The target is a DUF7344 domain-containing protein from Halobacteriales: MRTETTDPATSSIDTAELSPTAIFDLLADDRRRYALHYLSRKVGAVPLGELAEQIAVHEGDPTRDRYDRILTGLYHNHLPKLSDSGVVRYDPERETVALRDEDEQLAPYLKLSVADDLQ

The starting design is a 65-residue minibinder: SPLEEVIRHFAKFFKEAGREQAWKLMKIFFKNLSPEDLEYAEKELLKRAEPEDKEFIEEFFKSVR

This is the structural model for those sequences.
């Protein structure tokens, strides 16, 4: 890490401060918010299928059709959005996702919403 | 403080959000606060609110108490 010239996009993704609008956009979707809460309680990476299953259970409809729709939405919509914002790491080879907790930028928001989303 | 930061950010977002989305987000972040923190959040949001939004904010905090 001795490359002193950091391109602005890399800096913005890894350590940059998210705008209030960006944070609320990430947290406005119920499934994205639930995934972030679930990941915040885990040590290490979580299989994407596990996230989809947990969301389906949380929604009260753990059917195969619901699971498949959630999984598809996570893979094609939510995960790219979360990854591009720098809040999760996705490993496509293992198909796992982990919360990026280095700067704890989302911690205040997750702490304030934990009881509502998980209980 | 985390609560102060969320309030400040939400006040800015509130100006751009529709009433239904603002209500949803306020529930997400404020409904489970302690009574002391609820009072603080309401006061700080009302200080930043435009006149037409004050009744909406008061109604929200009444609904979660």
């Amino acid at each position: 890490m001795r490359t002193e010239t950091t391109d602005p996009a890399t800096s913005s993704i890894d350590t940059a401060e998210l705008s209030p609008t960006a944070i609320f956009d990430l947290l406005a979707d119920d499934r994205r918010r639930y995934a972030l809460h679930y990941l915040s309680r885990k040590v290490g990476a979580v299989p994407l299928g596990e996230l989809a299953e947990q969301i389906a259970v949380h929604e009260g409809d753990p059917t195969r059709d619901r699971y498949d729709r959630i999984l598809t939405g996570l893979y094609h919509n939510h995960l790219p959005k979360l990854s591009d914002s720098g809040v999760v790491r996705y490993d496509p080879e293992r198909e796992t996702v982990a919360l990026r907790d280095e700067d704890e930028q989302l911690a205040p928001y997750l702490k304030l919403s934990v009881a509502d989303d998980l209980q | 403080s985390p609560l102060e930061e969320v309030i400040r950010h939400f006040a800015k977002f509130f100006k751009e959000a529709g009433r239904e989305q603002a209500w949803k987000l306020m529930k997400i972040f404020f409904k489970n606060l302690s009574p002391e923190d609820l009072e603080y959040a309401e006061k700080e949001l009302l200080k930043r609110a435009e006149p037409e939004d004050k009744e909406f904010i008061e109604e929200f905090f009444k609904s979660v108490r």

The site is a mostly helical surface where target Phe24, Leu27, Ala28, Pro108, Tyr109 and Leu112 form a hydrophobic patch, bordered by polar residues including Thr21, Asp25, Asp30 and Arg33. The binder lays two helices across it. Helix 1 presents Pro2, Leu3, Val6, His9, Phe10 and Phe13, while helix 2 presents Lys24, Leu25, Ile28 and Phe29. None of these binders has been made or assayed; all structures and outcomes are predictions.

## Candidate 1

Leucine in place of Pro2, tryptophan in place of His9, glutamine in place of Phe10 and leucine in place of Gln21 together rank lower than the start. Originally, binder Pro2 rests on target Pro108, His9 hydrogen-bonds to target Tyr109, and Phe10 meets target Phe24. The variant cannot be placed reliably, though polar glutamine seems a poor partner for that ring.

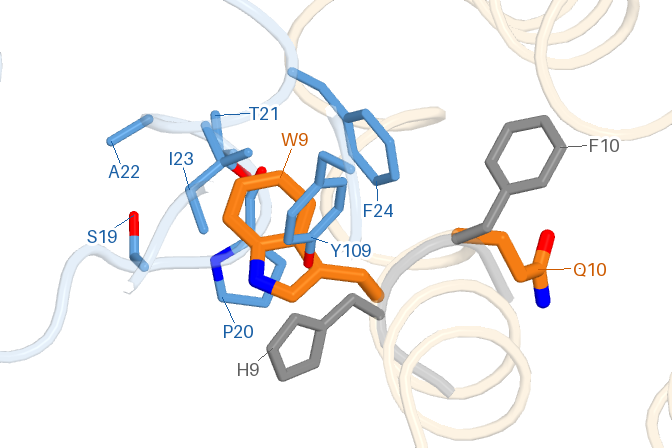
Tryptophan in place of His9 and glutamine in place of Phe10 are overlaid on the earlier pose, old side chains gray and new ones orange, with target Pro20, Phe24 and Tyr109 in blue. Dashes in these pictures mark polar contacts in a single prediction; only those that persist from model to model count as bonds in the text.

## Candidate 2

With isoleucine in place of Glu5, tyrosine in place of Phe13, threonine in place of Gln21 and valine in place of Ile28, computed binding goes up sharply. Binder Tyr13 keeps the ring contact with target Phe24, adds target Thr21 and hydrogen-bonds to target Asp25, chemistry that suits the polar edge of a hydrophobic patch. Binder Val28 retains target Arg33 and adds Ser113, while the other two new side chains only graze the target. No substitution can be credited alone, and all four carry forward as the current lead.

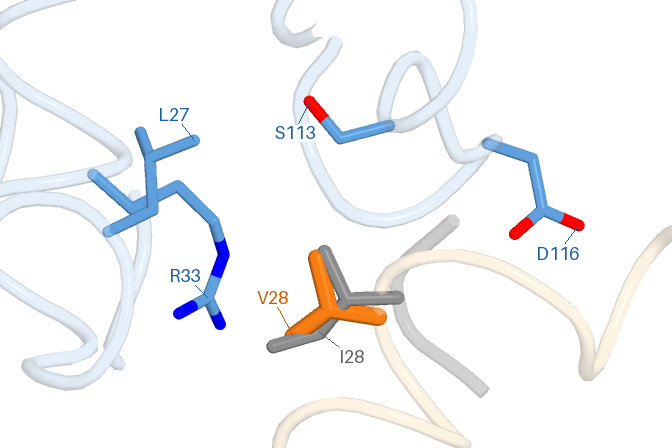
Valine in place of Ile28 is shown with target Leu27, Arg33 and Ser113.

## Candidate 3

This candidate has glutamine in place of Pro2, glycine in place of Phe10, methionine in place of Val28 and glutamate in place of Asn32, and it ranks far lower than the current lead. No dependable pose emerges. Glycine removes the ring that meets target Phe24 and may loosen helix 1, while glutamate could repel target Asp116.

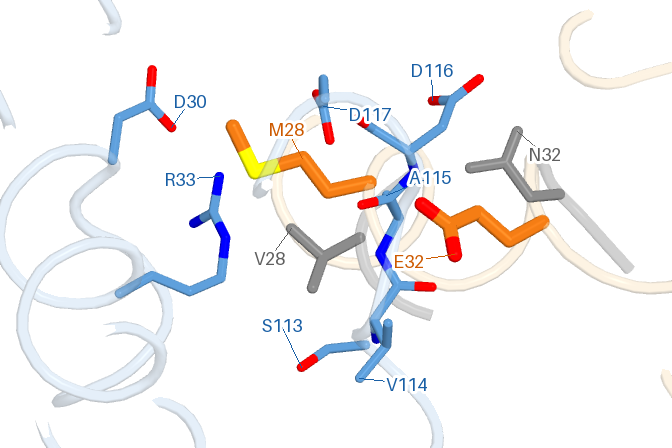
Methionine in place of Val28 and glutamate in place of Asn32 are overlaid on the earlier pose near target Arg33, Ser113 and Asp116.

## Candidate 4

Putting isoleucine in place of Val6, tryptophan in place of Tyr13, methionine in place of Lys24 and leucine in place of Phe29 is predicted to weaken binding. Tryptophan preserves the tyrosine's contacts, and isoleucine adds target Pro108. On helix 2, however, methionine gives up the salt bridge to target Asp30, and leucine loses target Leu27, Tyr109 and Ser113. These losses probably outweigh the gains.

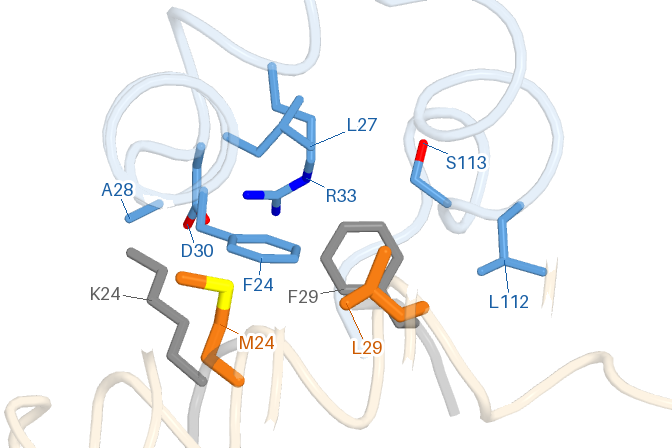
Leucine in place of Phe29 and methionine in place of Lys24 appear with target Phe24, Asp30 and Leu112.

## Candidate 5

Leucine in place of Tyr13, alone on helix 1, is far inferior by the score. It still touches target Thr21 and Phe24 but cannot hydrogen-bond to Asp25, and the salt bridge from binder Lys24 also disappears. Hydrophobic contact seems insufficient here, though the value of the ring cannot be separated from that of its hydroxyl.

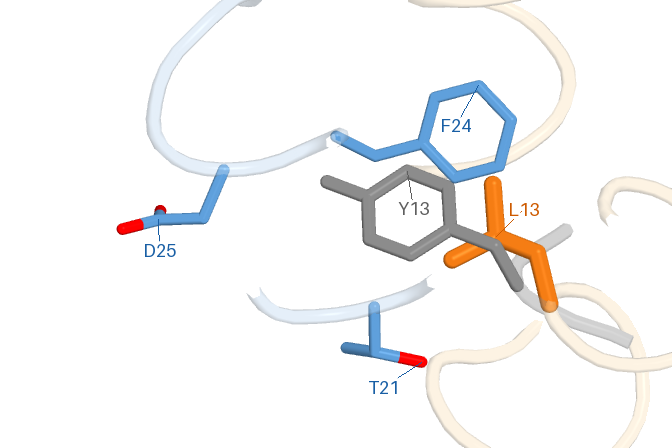
Leucine in place of Tyr13 is shown beside target Thr21, Phe24 and Asp25.

## Candidate 6

Tyrosine in place of Glu16, methionine in place of Lys24, tyrosine in place of Phe29 and alanine in place of Leu33 are predicted to destabilize the complex greatly. The pose is too uncertain to assign contacts. Methionine cannot replace lysine's charge pairing with target Asp30, and the hydroxyl at binder position 29 may sit poorly on the hydrophobic patch.

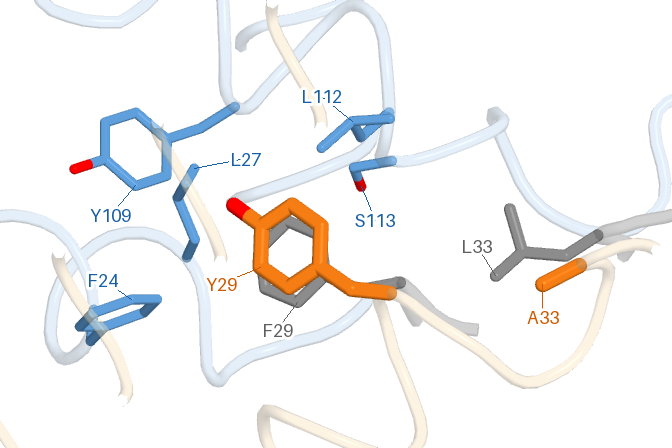
Tyrosine in place of Phe29 and alanine in place of Leu33 appear with target Phe24, Tyr109 and Leu112.

## Candidate 7

With only methionine in place of Phe29, computed binding goes down. From helix 2, the phenylalanine reaches target Phe24, Leu27, Tyr109, Leu112 and Ser113, whereas methionine keeps just Tyr109. A slender, flexible chain apparently covers this surface less well than a flat ring.

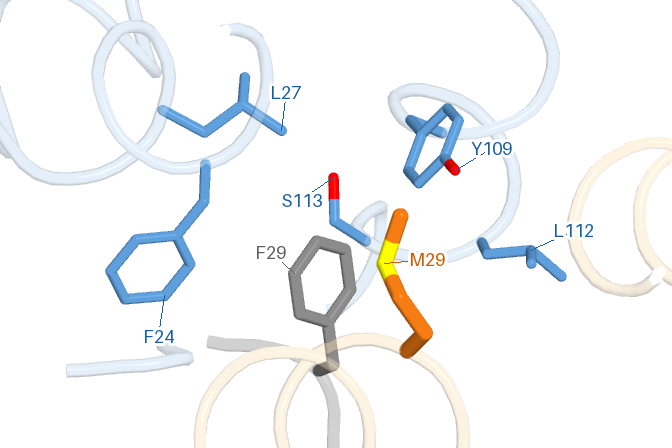
Methionine in place of Phe29 is drawn among target Phe24, Leu27, Tyr109 and Leu112.

## Candidate 8

Tyrosine in place of Phe29, now by itself, ranks lower. The ring keeps its neighbours except target Leu27, so aromatic character is not enough. The hydroxyl may crowd the site or be costly to bury among nonpolar groups.

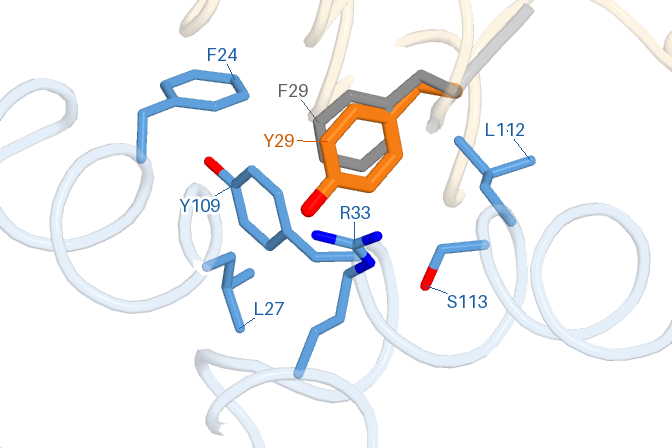
Tyrosine in place of Phe29 is drawn among target Phe24, Leu27, Tyr109 and Ser113.

## Candidate 9

Combining tyrosine in place of Leu25, arginine in place of Val28, leucine in place of Phe29 and leucine in place of Asn32 sends computed binding steeply down. Without a trustworthy pose, the reasons are conjecture. Tyrosine may be too bulky where binder Leu25 meets target Phe24 and Ala28, and arginine would bring a like charge toward target Arg33.

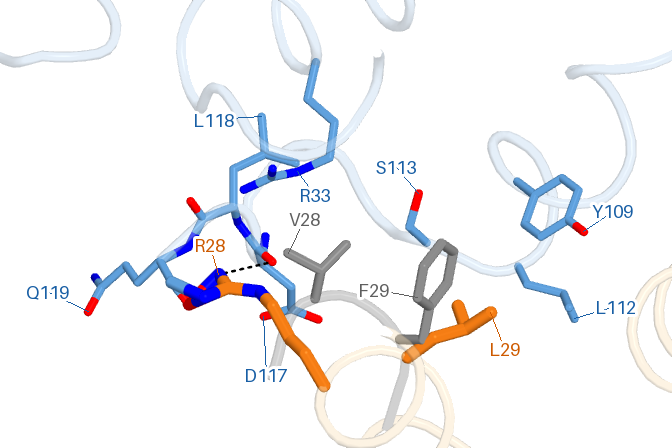
Leucine in place of Phe29 and arginine in place of Val28 appear with target Arg33, Tyr109 and Leu112.

## Candidate 10

Valine in place of Ile7, on helix 1, is predicted to strengthen binding, and this becomes the current lead. Neither side chain makes a lasting contact with the target. Elsewhere, binder Pro2 gains target Lys111 and binder Phe29 loses target Leu27, which does not readily explain the improvement.

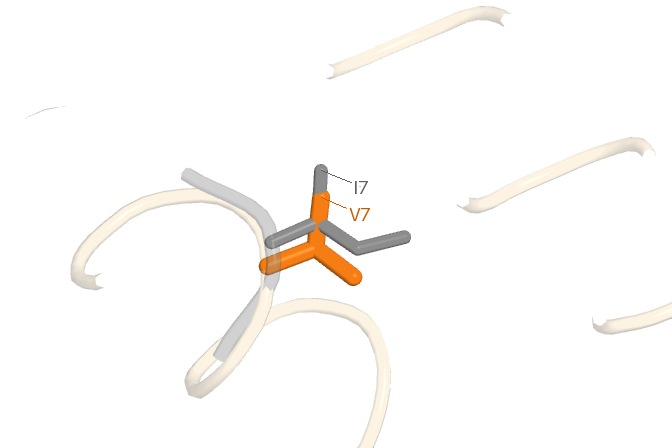
Valine in place of Ile7 is shown with no target residue near enough to draw.

## Candidate 11

Alanine in place of Pro2, serine in place of Gly18, arginine in place of Lys27 and methionine in place of Lys31 together rank higher, and all enter the current lead. Binder loop position 31 trades a salt bridge with target Asp116 for packing against target Gln119, which the arginine also brushes. Alanine keeps target Pro108 but loses Lys111, and serine has no stable contact. Binder Ile5 now settles against target Tyr109, and Phe29 regains target Leu27. Better seating overall may account for the gain.

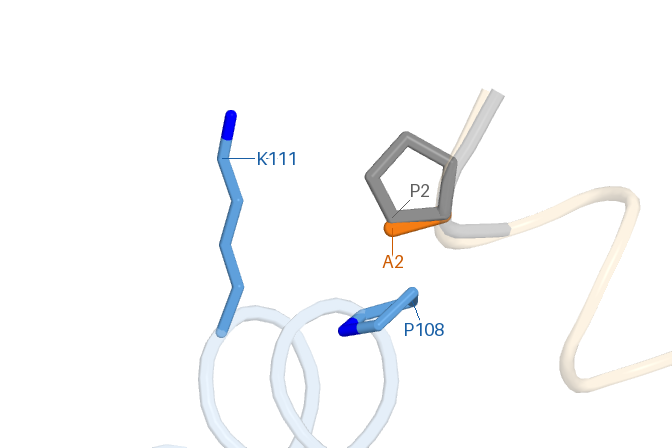
Alanine in place of Pro2 is shown beside target Pro108 and Lys111.

## Candidate 12

A candidate with methionine in place of Phe10, phenylalanine in place of Tyr13, asparagine in place of Lys24 and aspartate in place of Arg27 is far inferior by the score. Target Phe24 stays covered, but the hydrogen bond to target Asp25 and the salt bridge to target Asp30 both vanish. Leaving these acids without partners is a plausible cause.

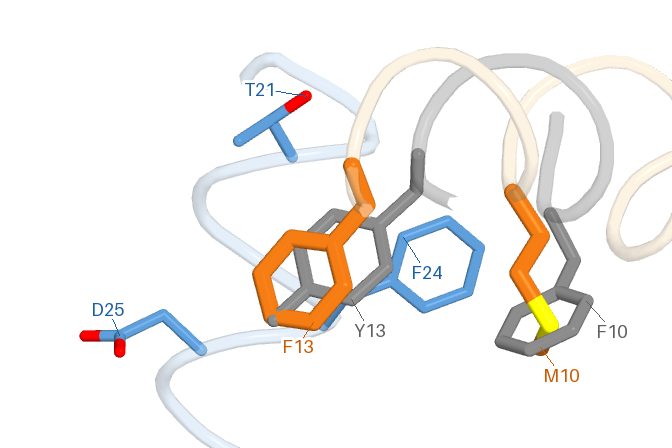
Phenylalanine in place of Tyr13 and methionine in place of Phe10 appear with target Thr21, Phe24 and Asp25.

## Candidate 13

Aspartate in place of His9, alanine in place of Leu25, proline in place of Met31 and isoleucine in place of Leu33 are predicted to weaken binding severely. Aspartate gains a hydrogen bond to target Tyr109 but leaves target Phe24, which the small alanine scarcely reaches. Packing against target Gln119 and the salt bridge to Asp30 also go, so the damage is probably shared.

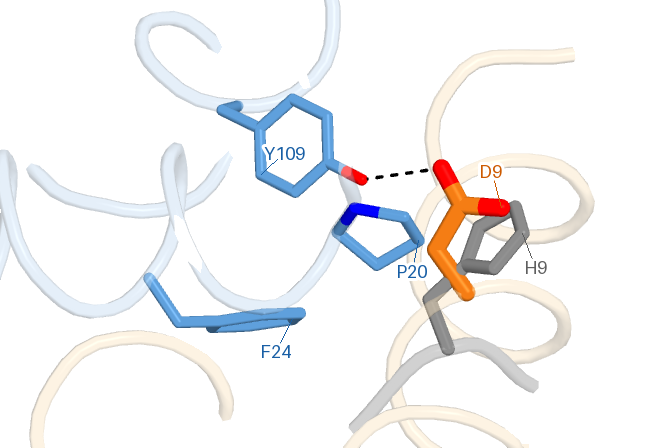
Aspartate in place of His9 is shown with target Pro20, Phe24 and Tyr109.

## Candidate 14

With methionine in place of Phe10, lysine in place of Tyr13, isoleucine in place of Phe29 and histidine in place of Met31, the design ranks far lower. The binder shifts, and none of the new side chains touches target Phe24 or bonds to target Asp25. This suggests that the replaced aromatic rings jointly hold the helices in register.

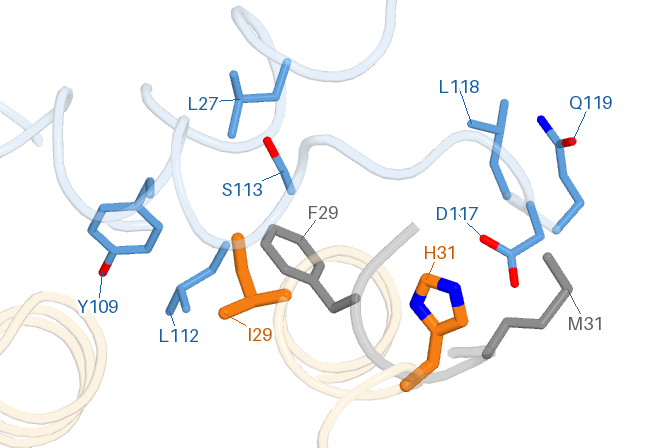
Isoleucine in place of Phe29 and histidine in place of Met31 appear with target Tyr109, Leu112 and Gln119.

## Candidate 15

Methionine in place of both Phe10 and Phe14, with lysine in place of both Met31 and Glu58, is predicted to destabilize the complex. Binder Met10 still meets target Phe24, while Lys31 loses target Gln119. Binder positions 14 and 58 lie outside the interface, and the contacts leave the cause unclear.

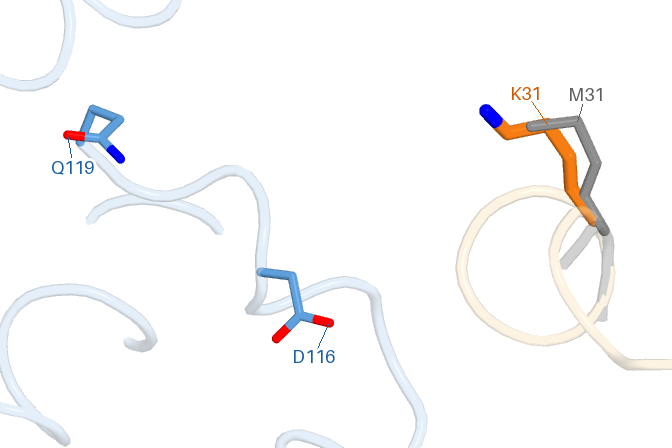
Lysine in place of Met31 is shown with target Asp116 and Gln119.

## Candidate 16

Given leucine in place of Phe29 as the sole substitution, computed binding goes down. Leucine holds target Phe24 and Leu112 but loses Leu27, Tyr109 and Ser113. It is suitably nonpolar, yet seems too small to span the patch.

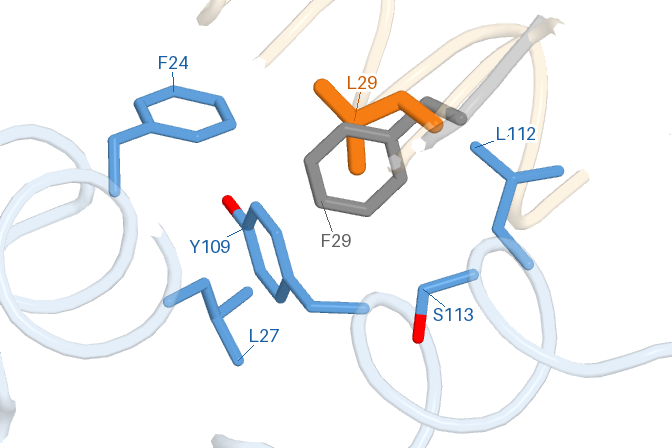
Leucine in place of Phe29 is drawn among target Phe24, Leu27, Tyr109 and Leu112.

## Candidate 17

Methionine in place of Phe10, lysine in place of Met31, phenylalanine in place of Asp53 and lysine in place of Glu58 leave computed binding essentially unchanged, so the current lead stays. Contact with target Phe24 persists, that with target Gln119 is lost, and the two helix 4 substitutions make none that lasts. Comparison with candidate 15 suggests that either keeping binder Phe14 helps or Phe53 offsets a loss.

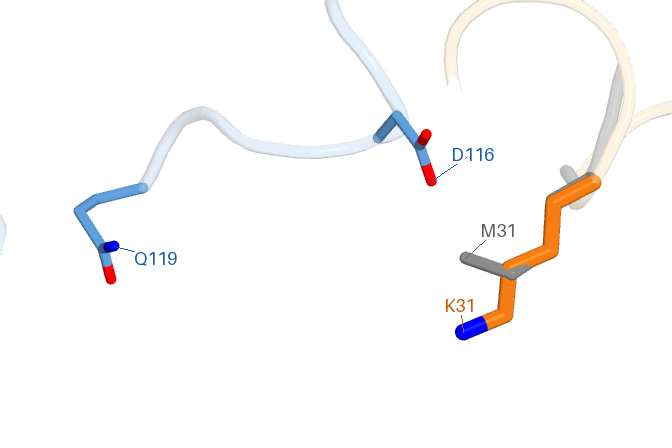
Target Asp116 and Gln119 are drawn with lysine in place of binder Met31.

## The final design and what the target favors

The best design is candidate 11, which accumulates the substitutions of candidates 2, 10 and 11 and ranks far higher than the start, with a confidently predicted interface: SALEIVVRHFAKYFKEASRETAWKLMRVFFMNLSPEDLEYAEKELLKRAEPEDKEFIEEFFKSVR

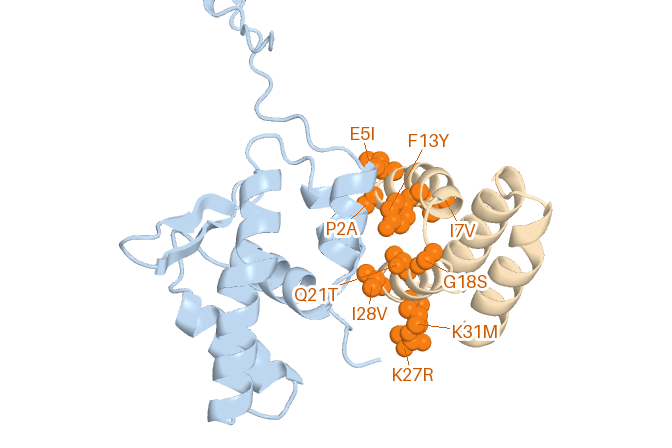
The final complex has the target in pale blue and the binder in pale orange, with side chains that differ from the start as orange spheres.

The predictions favor broad hydrophobic coverage of target Phe24, Tyr109 and Leu112, supplied by binder Val6, Phe10, Leu25 and Phe29 and flanked by Leu3, Ile5 and His9. Single substitutions give the clearest guidance. Binder position 29 favors a large nonpolar ring, with phenylalanine ahead of methionine, leucine and tyrosine. Position 13 strongly favors tyrosine over leucine, probably because it both meets target Phe24 and donates a hydrogen bond to target Asp25. Outside the interface, valine is preferred to isoleucine at position 7.

Grouped substitutions suggest, less firmly, keeping binder Lys24 opposite target Asp30, compact Val28 beside target Arg33, and Met31 against target Gln119. Methionine at binder position 10 can be tolerated in at least one combination. The predictions argue against shrinking the side chains around target Phe24, making them polar at binder positions 10 and 29, or removing the partners of target Asp25 and Asp30.